# Mutating an antibody Fv against ribosomal protein L7Ae/L30e

This site poses a problem of mixed chemistry: hydrophobic side chains lie among charged ones and glycine- and proline-rich loops, so a binder must cover nonpolar surface while satisfying the polar groups beside it. The target was 50S ribosomal protein L7Ae/L30e from a mine drainage metagenome. All structures and binding changes were computed by a predictive model, not measured.

Target: MDLAHALKVALETGTVRIGVTETRAAAESKKARLVIVATSCPDEGLRTGRKIGSAPIYHYEGTAVDLGQACGRPHPISAMAILDPGSSAILTLETG

Starting Fv: VH: EVQLVESGGGLVQPGGSLRLSCAASGFIDIDDIYTWVRQAPGKGLEWVSVIAFEGWTRYADSVKGRFTISRHNSKNTLFLQMNSLRAEDTAVYYCARDDGFGIMDVWGQGTTVTVSS VL: DIQMTQSPSSLSASVGDRVTITCRASQSISKYLNWYQQKPGKAPKLLIFAASSLETGAPSRFSGSGSGTDFTLTISSLQPEDFATYYCQQGYRGSPITFGQGTKLEIK

This is the structural model for those sequences.
């Protein structure tokens, strides 16, 4: 899978939340279907966990700056939640 | 809910310095994105500076080298240090939160800076 | 930098009129286009985000459309409280974030 393409499509066609607080809120309200976390995320539970609530965590192999670039955003992204993938194949990521 | 309140505006002579504060309340996170936007009298909105996670900061060319955006250790207060002030820096200065999609959904009410002899 | 050009710069309209304001980006910004309303002496207030999504609490007479470079804000039936200046803003690039020059709407 082209992960950067899948991320950009999810942001443009789906429903996504950005940031630790928004990500935790989406997962705890059971709206998040996937959580993506950068290596530099300041939240230990997100950085080290396999899931939050019922949402699996994918550990992105890059810093928050790298994840921001992959998403086509100009700023760092430390954590994000996919609520609706839209046209993206992002939910086919293998998590663990 | 997030609320923003600016302070520190005032009258200053050209070449002077001023520090603006933006106090944030509600859910504040270290990876939140905050922006300063200014509006000169009778003019439109102009982006000034942004601060994000990992010390990521950017500045408009018109203020680069003169202004510094920073965040307090508690992360509930942002600052804009303005040095070498010029008449064209006269404006109402707003702080705003960016939701990560370039959407400024929360704004303060602004603080007025006047640079005049 | 991405230039945002609004049209018209100002207009006068009567209560009940349908009003249309346009915004053009100098390059494609996808749907990363927001609209703000600013009343005299007040901070800007978000009305429309992501080109066409209505902000919570904004009146349903406001709608947005467009993608890429050409965007439109429509007020379906103008009300007296809609007297304000309207700004479009691109959120595609964050350095700099850029605004249109504004459209001043006067109620006649």
């Amino acid at each position: 899978m082209d992960l950067a393409h899948a991320l950009k499509v999810a942001l443009e066609t789906g429903t996504v939340r950005i940031g630790v607080t928004e990500t935790r809120a989406a997962a705890e309200s059971k709206k998040a279907r996937l959580v993506i976390v950068a290596t530099s995320c300041p939240d230990e539970g997100l950085r080290t966990g396999r899931k939050i609530g019922s949402a699996p965590i994918y550990h992105y192999e890059g810093t928050a700056v790298d994840l921001g670039q992959a998403c086509g955003r100009p700023h760092p992204i430390s954590a994000m939640a996919i609520l609706d993938p839209g046209s993206s194949a992002i939910l086919t990521l293998e998590t663990g | 809910e997030v609320q923003l309140v600016e302070s520190g505006g005032g009258l200053v002579q050209p070449g002077g310095s001023l520090r603006l504060s933006c106090a944030a309340s509600g859910f504040i996170d270290i990876d939140d994105i905050y922006t300063w936007v200014r509006q000169a009298p009778g003019k439109g909105l102009e982006w000034v500076s942004v601060i994000a996670f990992e010390g990521w900061t950017r500045y408009a060319d018109s203020v680069k080298g003169r202004f510094t955006i920073s965040r307090h250790n508690s992360k509930n207060t942002l600052f804009l240090q303005m040095n070498s002030l010029r008449a064209e820096d006269t404006a109402v200065y707003y702080c705003a939160r960016d939701d990560g999609f370039g959407i400024m959904d929360v704004w303060g009410q602004g603080t007025t800076v006047t640079v005049s002899s | 930098d991405i230039q945002m050009t609004q049209s018209p710069s100002s207009l006068s309209a009567s209560v009940g009129d349908r009003v249309t304001i346009t915004c053009r980006a100098s390059q494609s910004i996808s749907k990363y286009l927001n609209w703000y309303q600013q009343k005299p002496g007040k901070a800007p207030k978000l009305l429309i985000f992501a080109a066409s999504s209505l902000e919570t609490g904004a009146p349903s007479r406001f709608s947005g459309s467009g993608s890429g470079t050409d965007f439109t804000l429509t007020i379906s039936s103008l009300q007296p409280e809609d007297f304000a200046t309207y700004y479009c803003q691109q959120g595609y690039r964050g350095s700099p974030i850029t605004f249109g020059q504004g459209t001043k709407l006067e109620i006649k």

Numbering is sequential along each chain, and binder residues carry the prefix VH or VL. Each variant was made from, and compared with, the best design so far, called the template.

Variant 1. Consider VH I33S, F53Y and G100E, one in each VH CDR. Predicted affinity was greatly lowered. VH I33 had packed on target H75, VH F53 on target S40, P42, A64 and S78, and the VH G100 backbone had hydrogen-bonded to target R73 and H75. The variant could not be placed confidently, and no single mutation could be blamed.

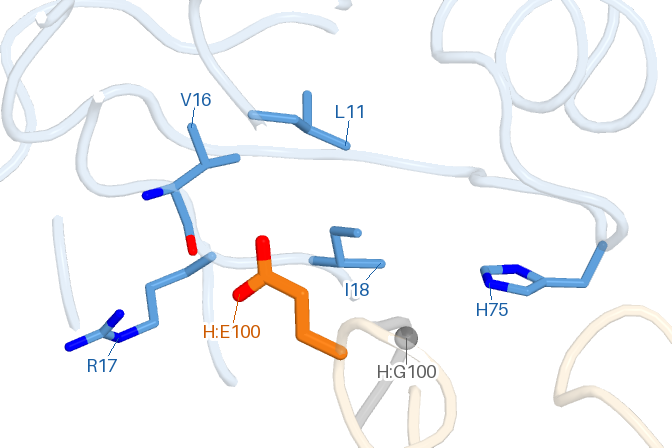
VH G100E overlaid on the earlier pose near target L11, V16, I18 and H75, with the old side chain gray, the new one orange and target residues blue. Here and below, any dashes link polar atoms that lie close in one sampled model; only those that persist from model to model count as bonds in the text.

Variant 2. Introduced into CDR-H1, VH D29F improved predicted affinity and was carried forward. The aspartate had touched target V20 and hydrogen-bonded to T21, whereas the phenylalanine made no lasting contact. The pose shifted: VH D32 now hydrogen-bonded to target T21, and VH F53 reached target I18 and G19. The benefit probably came from this repositioning.

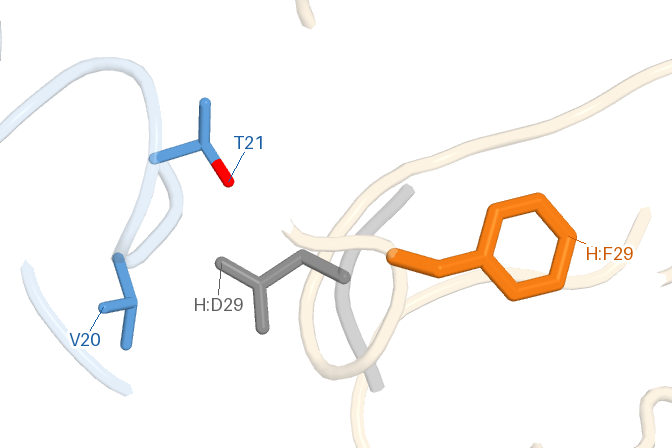
VH D29F beside target V20 and T21.

Variant 3. Against the new template, VH D32P, F53V and R97E were predicted to bind far worse. No reliable pose emerged. Proline could not reproduce the side-chain hydrogen bonding of VH D32, which had engaged target T21, and valine offered less surface where VH F53 had met target I18, G19, H75 and P76. The charge reversal in CDR-H3 affected a residue without stable target contacts. Any of these could have contributed.

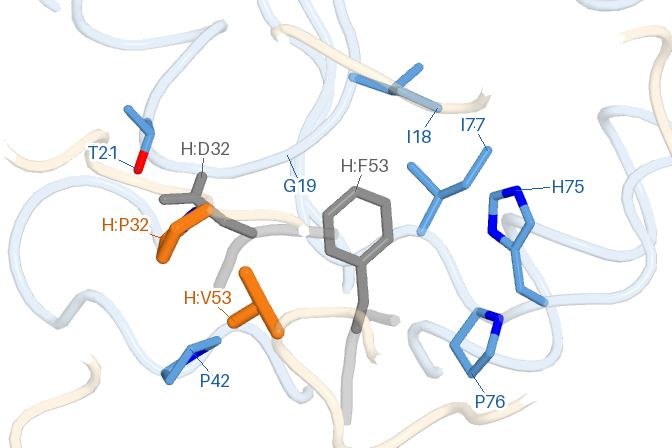
VH F53V and D32P overlaid on the earlier pose near target I18, T21, H75 and P76.

Variant 4. After VL R93P in CDR-L3, predicted affinity was much lower. The arginine had formed a salt bridge with E12 in a target helix; proline only rested against target R73. Losing the charge pair was a likely cause, although proline may also have distorted the loop.

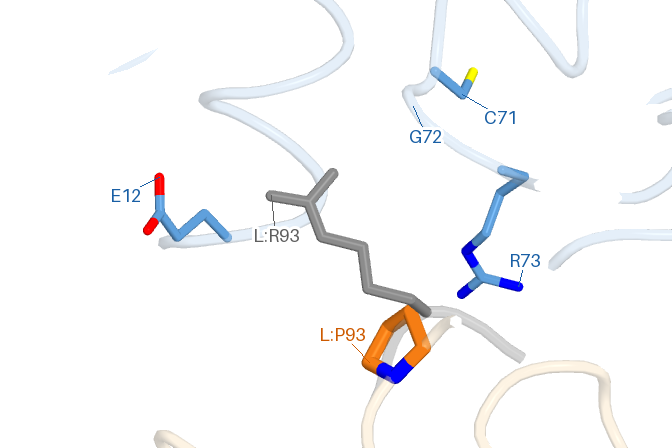
VL R93P near target E12 and R73.

Variant 5. The VH F53E mutation in CDR-H2 severely compromised predicted affinity. The ring had lain against target I18, G19, H75 and P76, and the glutamate variant had no trustworthy pose. A carboxylate is costly to strip of water and presumably suited this largely nonpolar patch poorly.

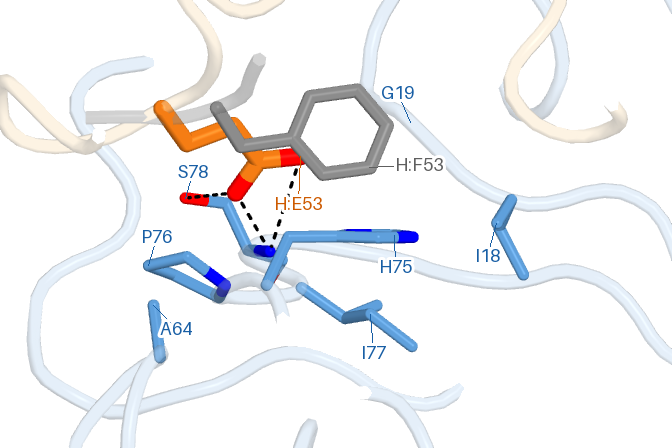
VH F53E among target I18, G19, H75 and P76.

Variant 6. For VH A52N in CDR-H2, the model expected binding to fall steeply. Alanine had only grazed target H75, and the variant could not be positioned with confidence. So light a contact did not explain the loss, though a larger, polar neighbor might have disturbed VH F53.

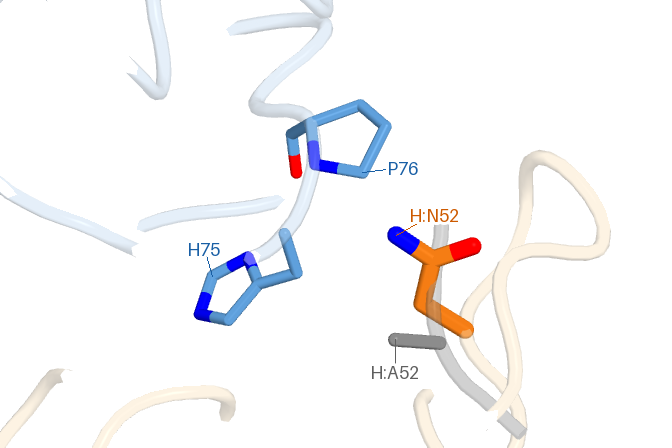
VH A52N overlaid on the earlier pose near target H75 and P76.

Variant 7. Consider VH I28T and Y34F in CDR-H1 with VH F101L in CDR-H3. Predicted affinity was raised, and all three entered the template. VH 28 still brushed target T21, and VH 34 still had no stable target contact. VH L101 kept the hydrophobic packing on target L11 and I18 but lost V16. VH I30 gained target V20, and VH D31 gained G19 and S78, while VH F53 left target I18 and G19 and VH D32 lost its hydrogen bond. Credit could not be divided among the mutations.

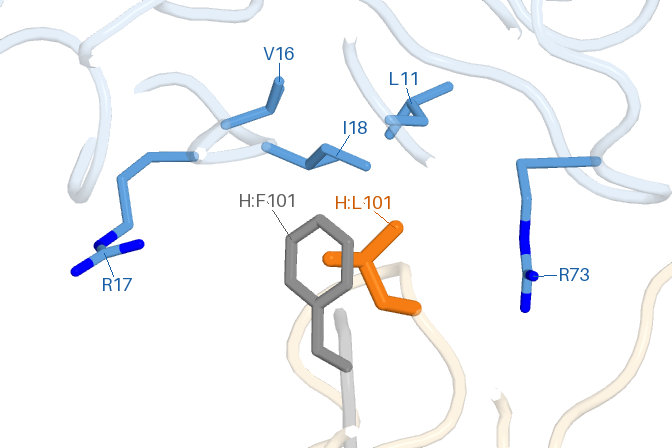
VH F101L beside target L11, V16 and I18.

Variant 8. Introduced together, VH F53E with VL G91S and R93F badly compromised predicted affinity. No dependable pose remained. VH F53 had packed on target S40, P42, A64 and S78, the VL G91 backbone had bonded to target R73, and VL R93 had paired with target E12. VH F53E had been damaging alone in an earlier template, so the effect of the CDR-L3 mutations stayed unresolved.

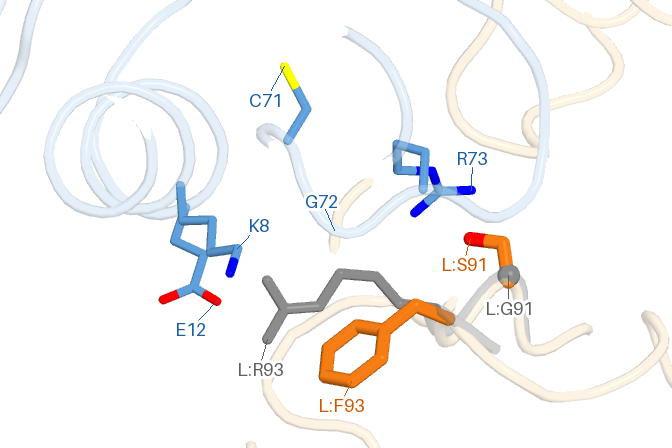
VL R93F and G91S overlaid on the earlier pose near target E12, G72 and R73.

Variant 9. Compared with the template, VH G55D in CDR-H2 was predicted to bind better, and it was kept. Neither glycine nor aspartate held a target contact. VL R93 gained packing on target K8, while hydrogen bonds from VH E54 to target S40 and VH G100 to target R73 disappeared. These contacts did not explain the gain; an effect on loop shape was one possibility.

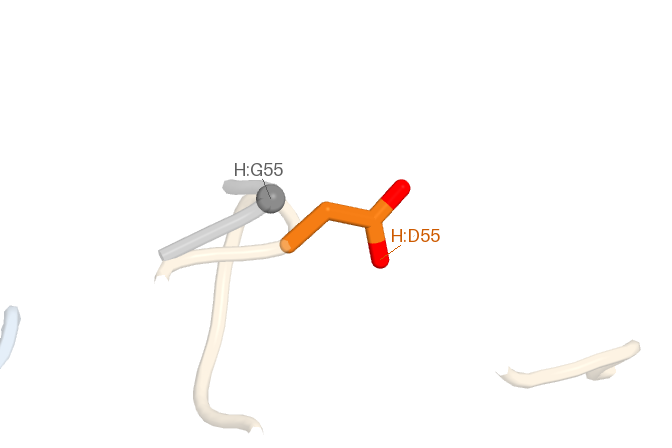
VH G55D, with no target residue close enough to be drawn.

Variant 10. After VH F53L, predicted affinity was lower. Phenylalanine had spanned target S40, P42, A64, P76 and S78, but leucine reached only P42. VL R93 also lost its salt bridge. Hydrophobicity alone seemed insufficient here, perhaps because bridging this patch took a broad, flat ring.

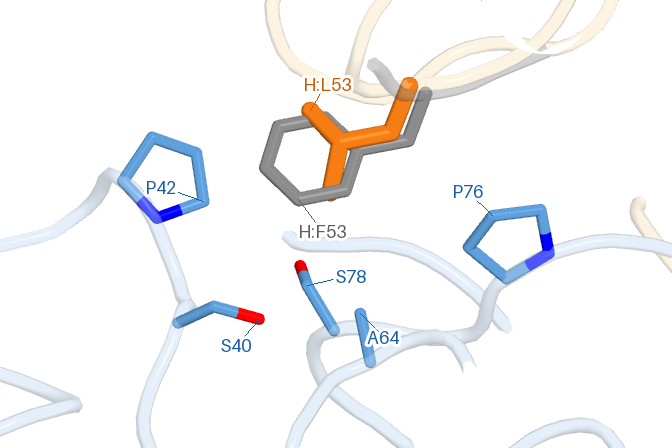
VH F53L among target S40, P42, A64, P76 and S78.

Variant 11. The VH E54L mutation in CDR-H2 left predicted affinity about the same and was not kept. Glutamate had skimmed target S40, A64 and V65. Leucine packed on target P76, but VH F53 lost target S40 and VL R93 lost target K8. The charge at this position appeared dispensable.

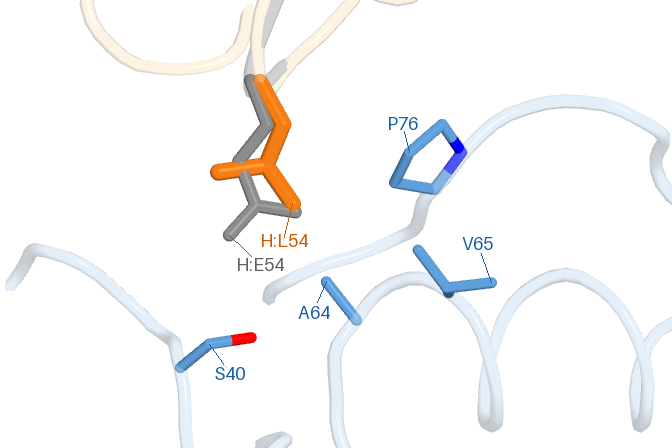
VH E54L near target S40, A64, V65 and P76.

Variant 12. For VH W56Y in CDR-H2, the model expected binding to fall. Both residues packed on target P74, H75 and P76 and hydrogen-bonded to the P74 backbone, so these contacts did not account for the difference. The larger indole may have covered the loop better, and VL K31 also lost its packing on target E12.

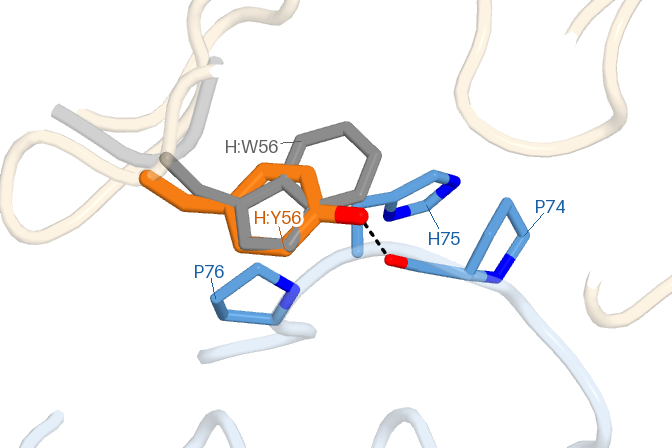
VH W56Y against target P74, H75 and P76.

Variant 13. Consider VH G102F in CDR-H3. Predicted affinity was sharply lowered. Glycine had scarcely reached target R73, whereas phenylalanine packed on R73, P74 and H75, and VL R93 lost its contact with target R73. The added packing may have come at the price of crowding or of a backbone shape that favored glycine.

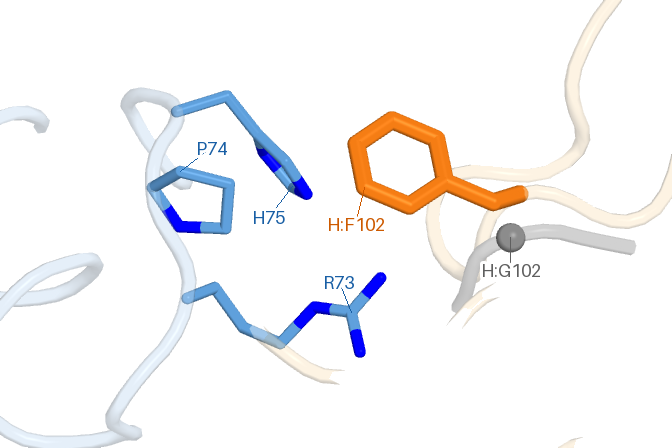
VH G102F beside target R73, P74 and H75.

Variant 14. Introduced together, VH T28W and F53I with VL R93H gave much poorer predicted affinity. VH 28 lost its faint contact with target T21, and VH I53 retained only target P76 and S78. VL H93 merely brushed target P74, giving up the E12 salt bridge. The last two changes echoed earlier losses, though neither was isolated here.

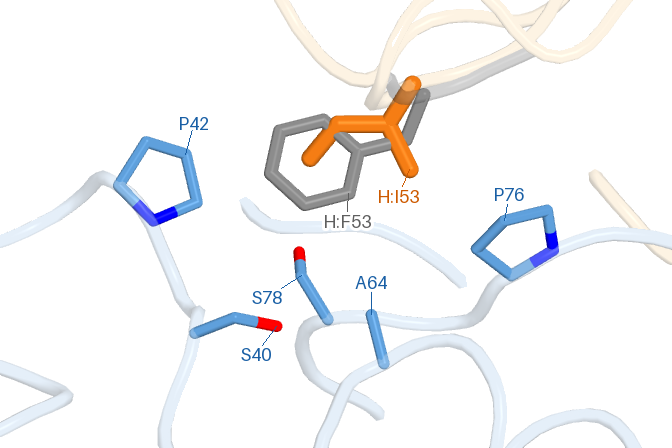
VH F53I among target S40, P42, A64, P76 and S78.

Variant 15. Against the template, VH D31Y and R97K with VL R93Q were predicted to bind far worse. In CDR-H1, VH D31 had hydrogen-bonded to target S78 and the V20 backbone; tyrosine only packed on V20 and P42. VL Q93 lost the salt bridge to target E12. VH 97 went from grazing target E22 to forming a salt bridge with it, which apparently could not compensate.

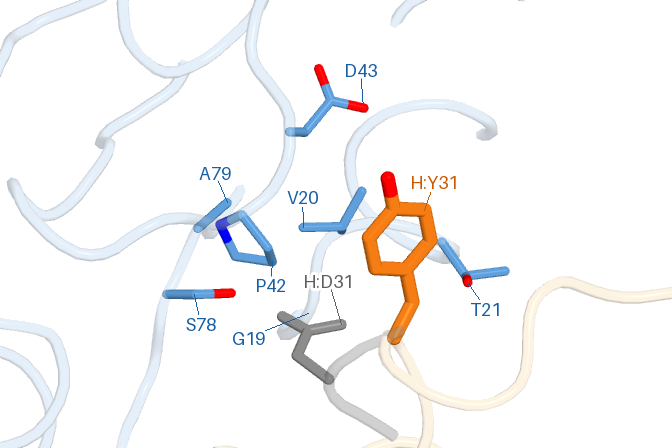
VH D31Y near target G19, V20, P42 and S78.

Variant 16. After VL G91D in CDR-L3, predicted affinity was about the same, and the template stood. Aspartate kept the backbone hydrogen bond to target R73 and added a salt bridge with it. However, VL R93 lost packing on target K8 and R73, and VH I30 left target P42, possibly cancelling the benefit.

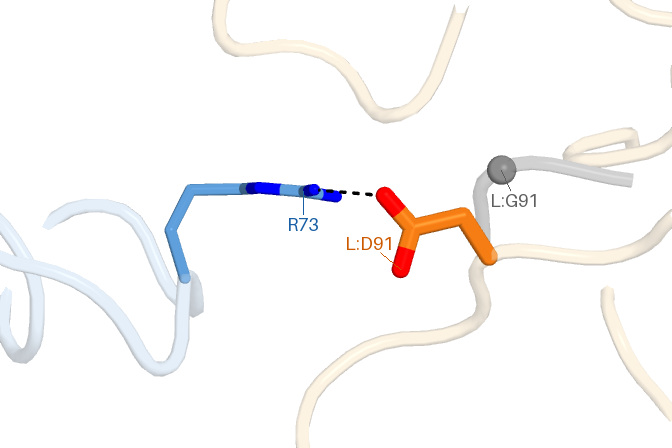
VL G91D beside target R73.

Variant 17. The VH G100L and G102S mutations, with VL S30N in CDR-L1, strongly compromised predicted affinity. VH 100 traded its backbone hydrogen bond to target H75 for packing on V16 and I18, and VH 102 lost its slight contact with target R73. VL 30 still skimmed target E12. VL G91 lost its hydrogen bond, and VH D99 approached the like-charged target E22. Replacing the glycines may have reshaped CDR-H3, but no mutation was isolated.

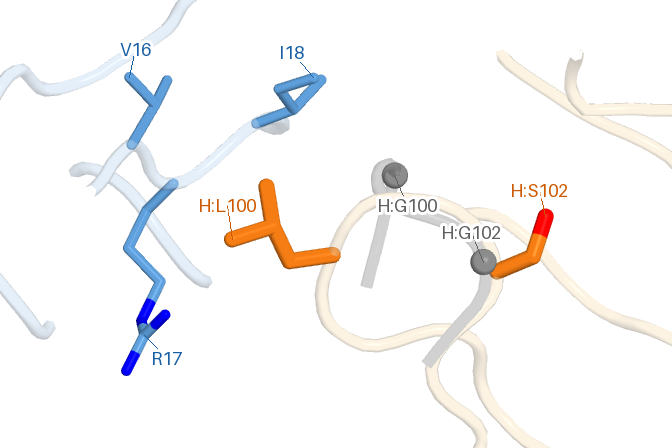
VH G100L and G102S near target V16, R17 and I18, with the old binder overlaid on the new pose.

The best design was variant 9, carrying VH I28T, D29F, Y34F, G55D and F101L. It was predicted to bind far better than the start, with a confidently modelled interface.

Final Fv: VH: EVQLVESGGGLVQPGGSLRLSCAASGFTFIDDIFTWVRQAPGKGLEWVSVIAFEDWTRYADSVKGRFTISRHNSKNTLFLQMNSLRAEDTAVYYCARDDGLGIMDVWGQGTTVTVSS VL: DIQMTQSPSSLSASVGDRVTITCRASQSISKYLNWYQQKPGKAPKLLIFAASSLETGAPSRFSGSGSGTDFTLTISSLQPEDFATYYCQQGYRGSPITFGQGTKLEIK

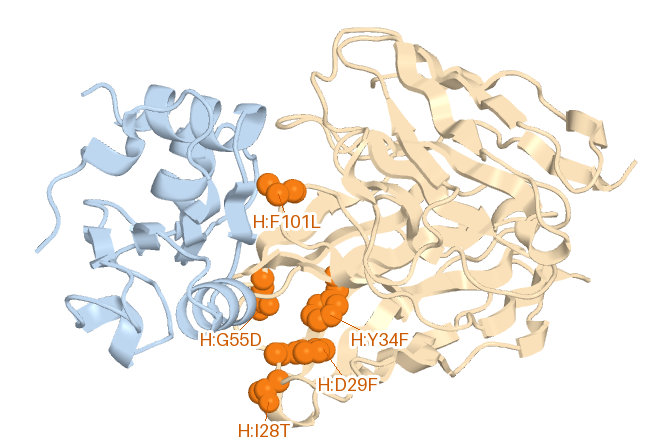
The final complex, with the target pale blue, the binder pale orange and side chains that differ from the start as orange spheres.

The predictions favored phenylalanine at VH 53 across target S40, P42, A64, P76 and S78, tryptophan at VH 56 along target P74 to P76, and arginine at VL 93 paired with target E12. They also favored designs that kept VH D31 hydrogen-bonded to target V20 and S78, and the VH G100 and VL G91 backbones bonded to target H75 and R73, respectively, although the evidence there was less direct. Hydrophobic VH I30, I33 and L101 covered target V20 and P42, H75, and I18, in that order.

The predictions disfavored charge or aliphatic side chains at VH 53, tyrosine at VH 56, asparagine at VH 52, bulk at VH 102, and every variant that replaced VL R93 or VH G100. VH E54L and VL G91D were tolerated without gain. Both favorable single mutations, VH D29F and G55D, left side chains without stable target contacts, which suggested that positioning the loops was more productive here than adding contacts.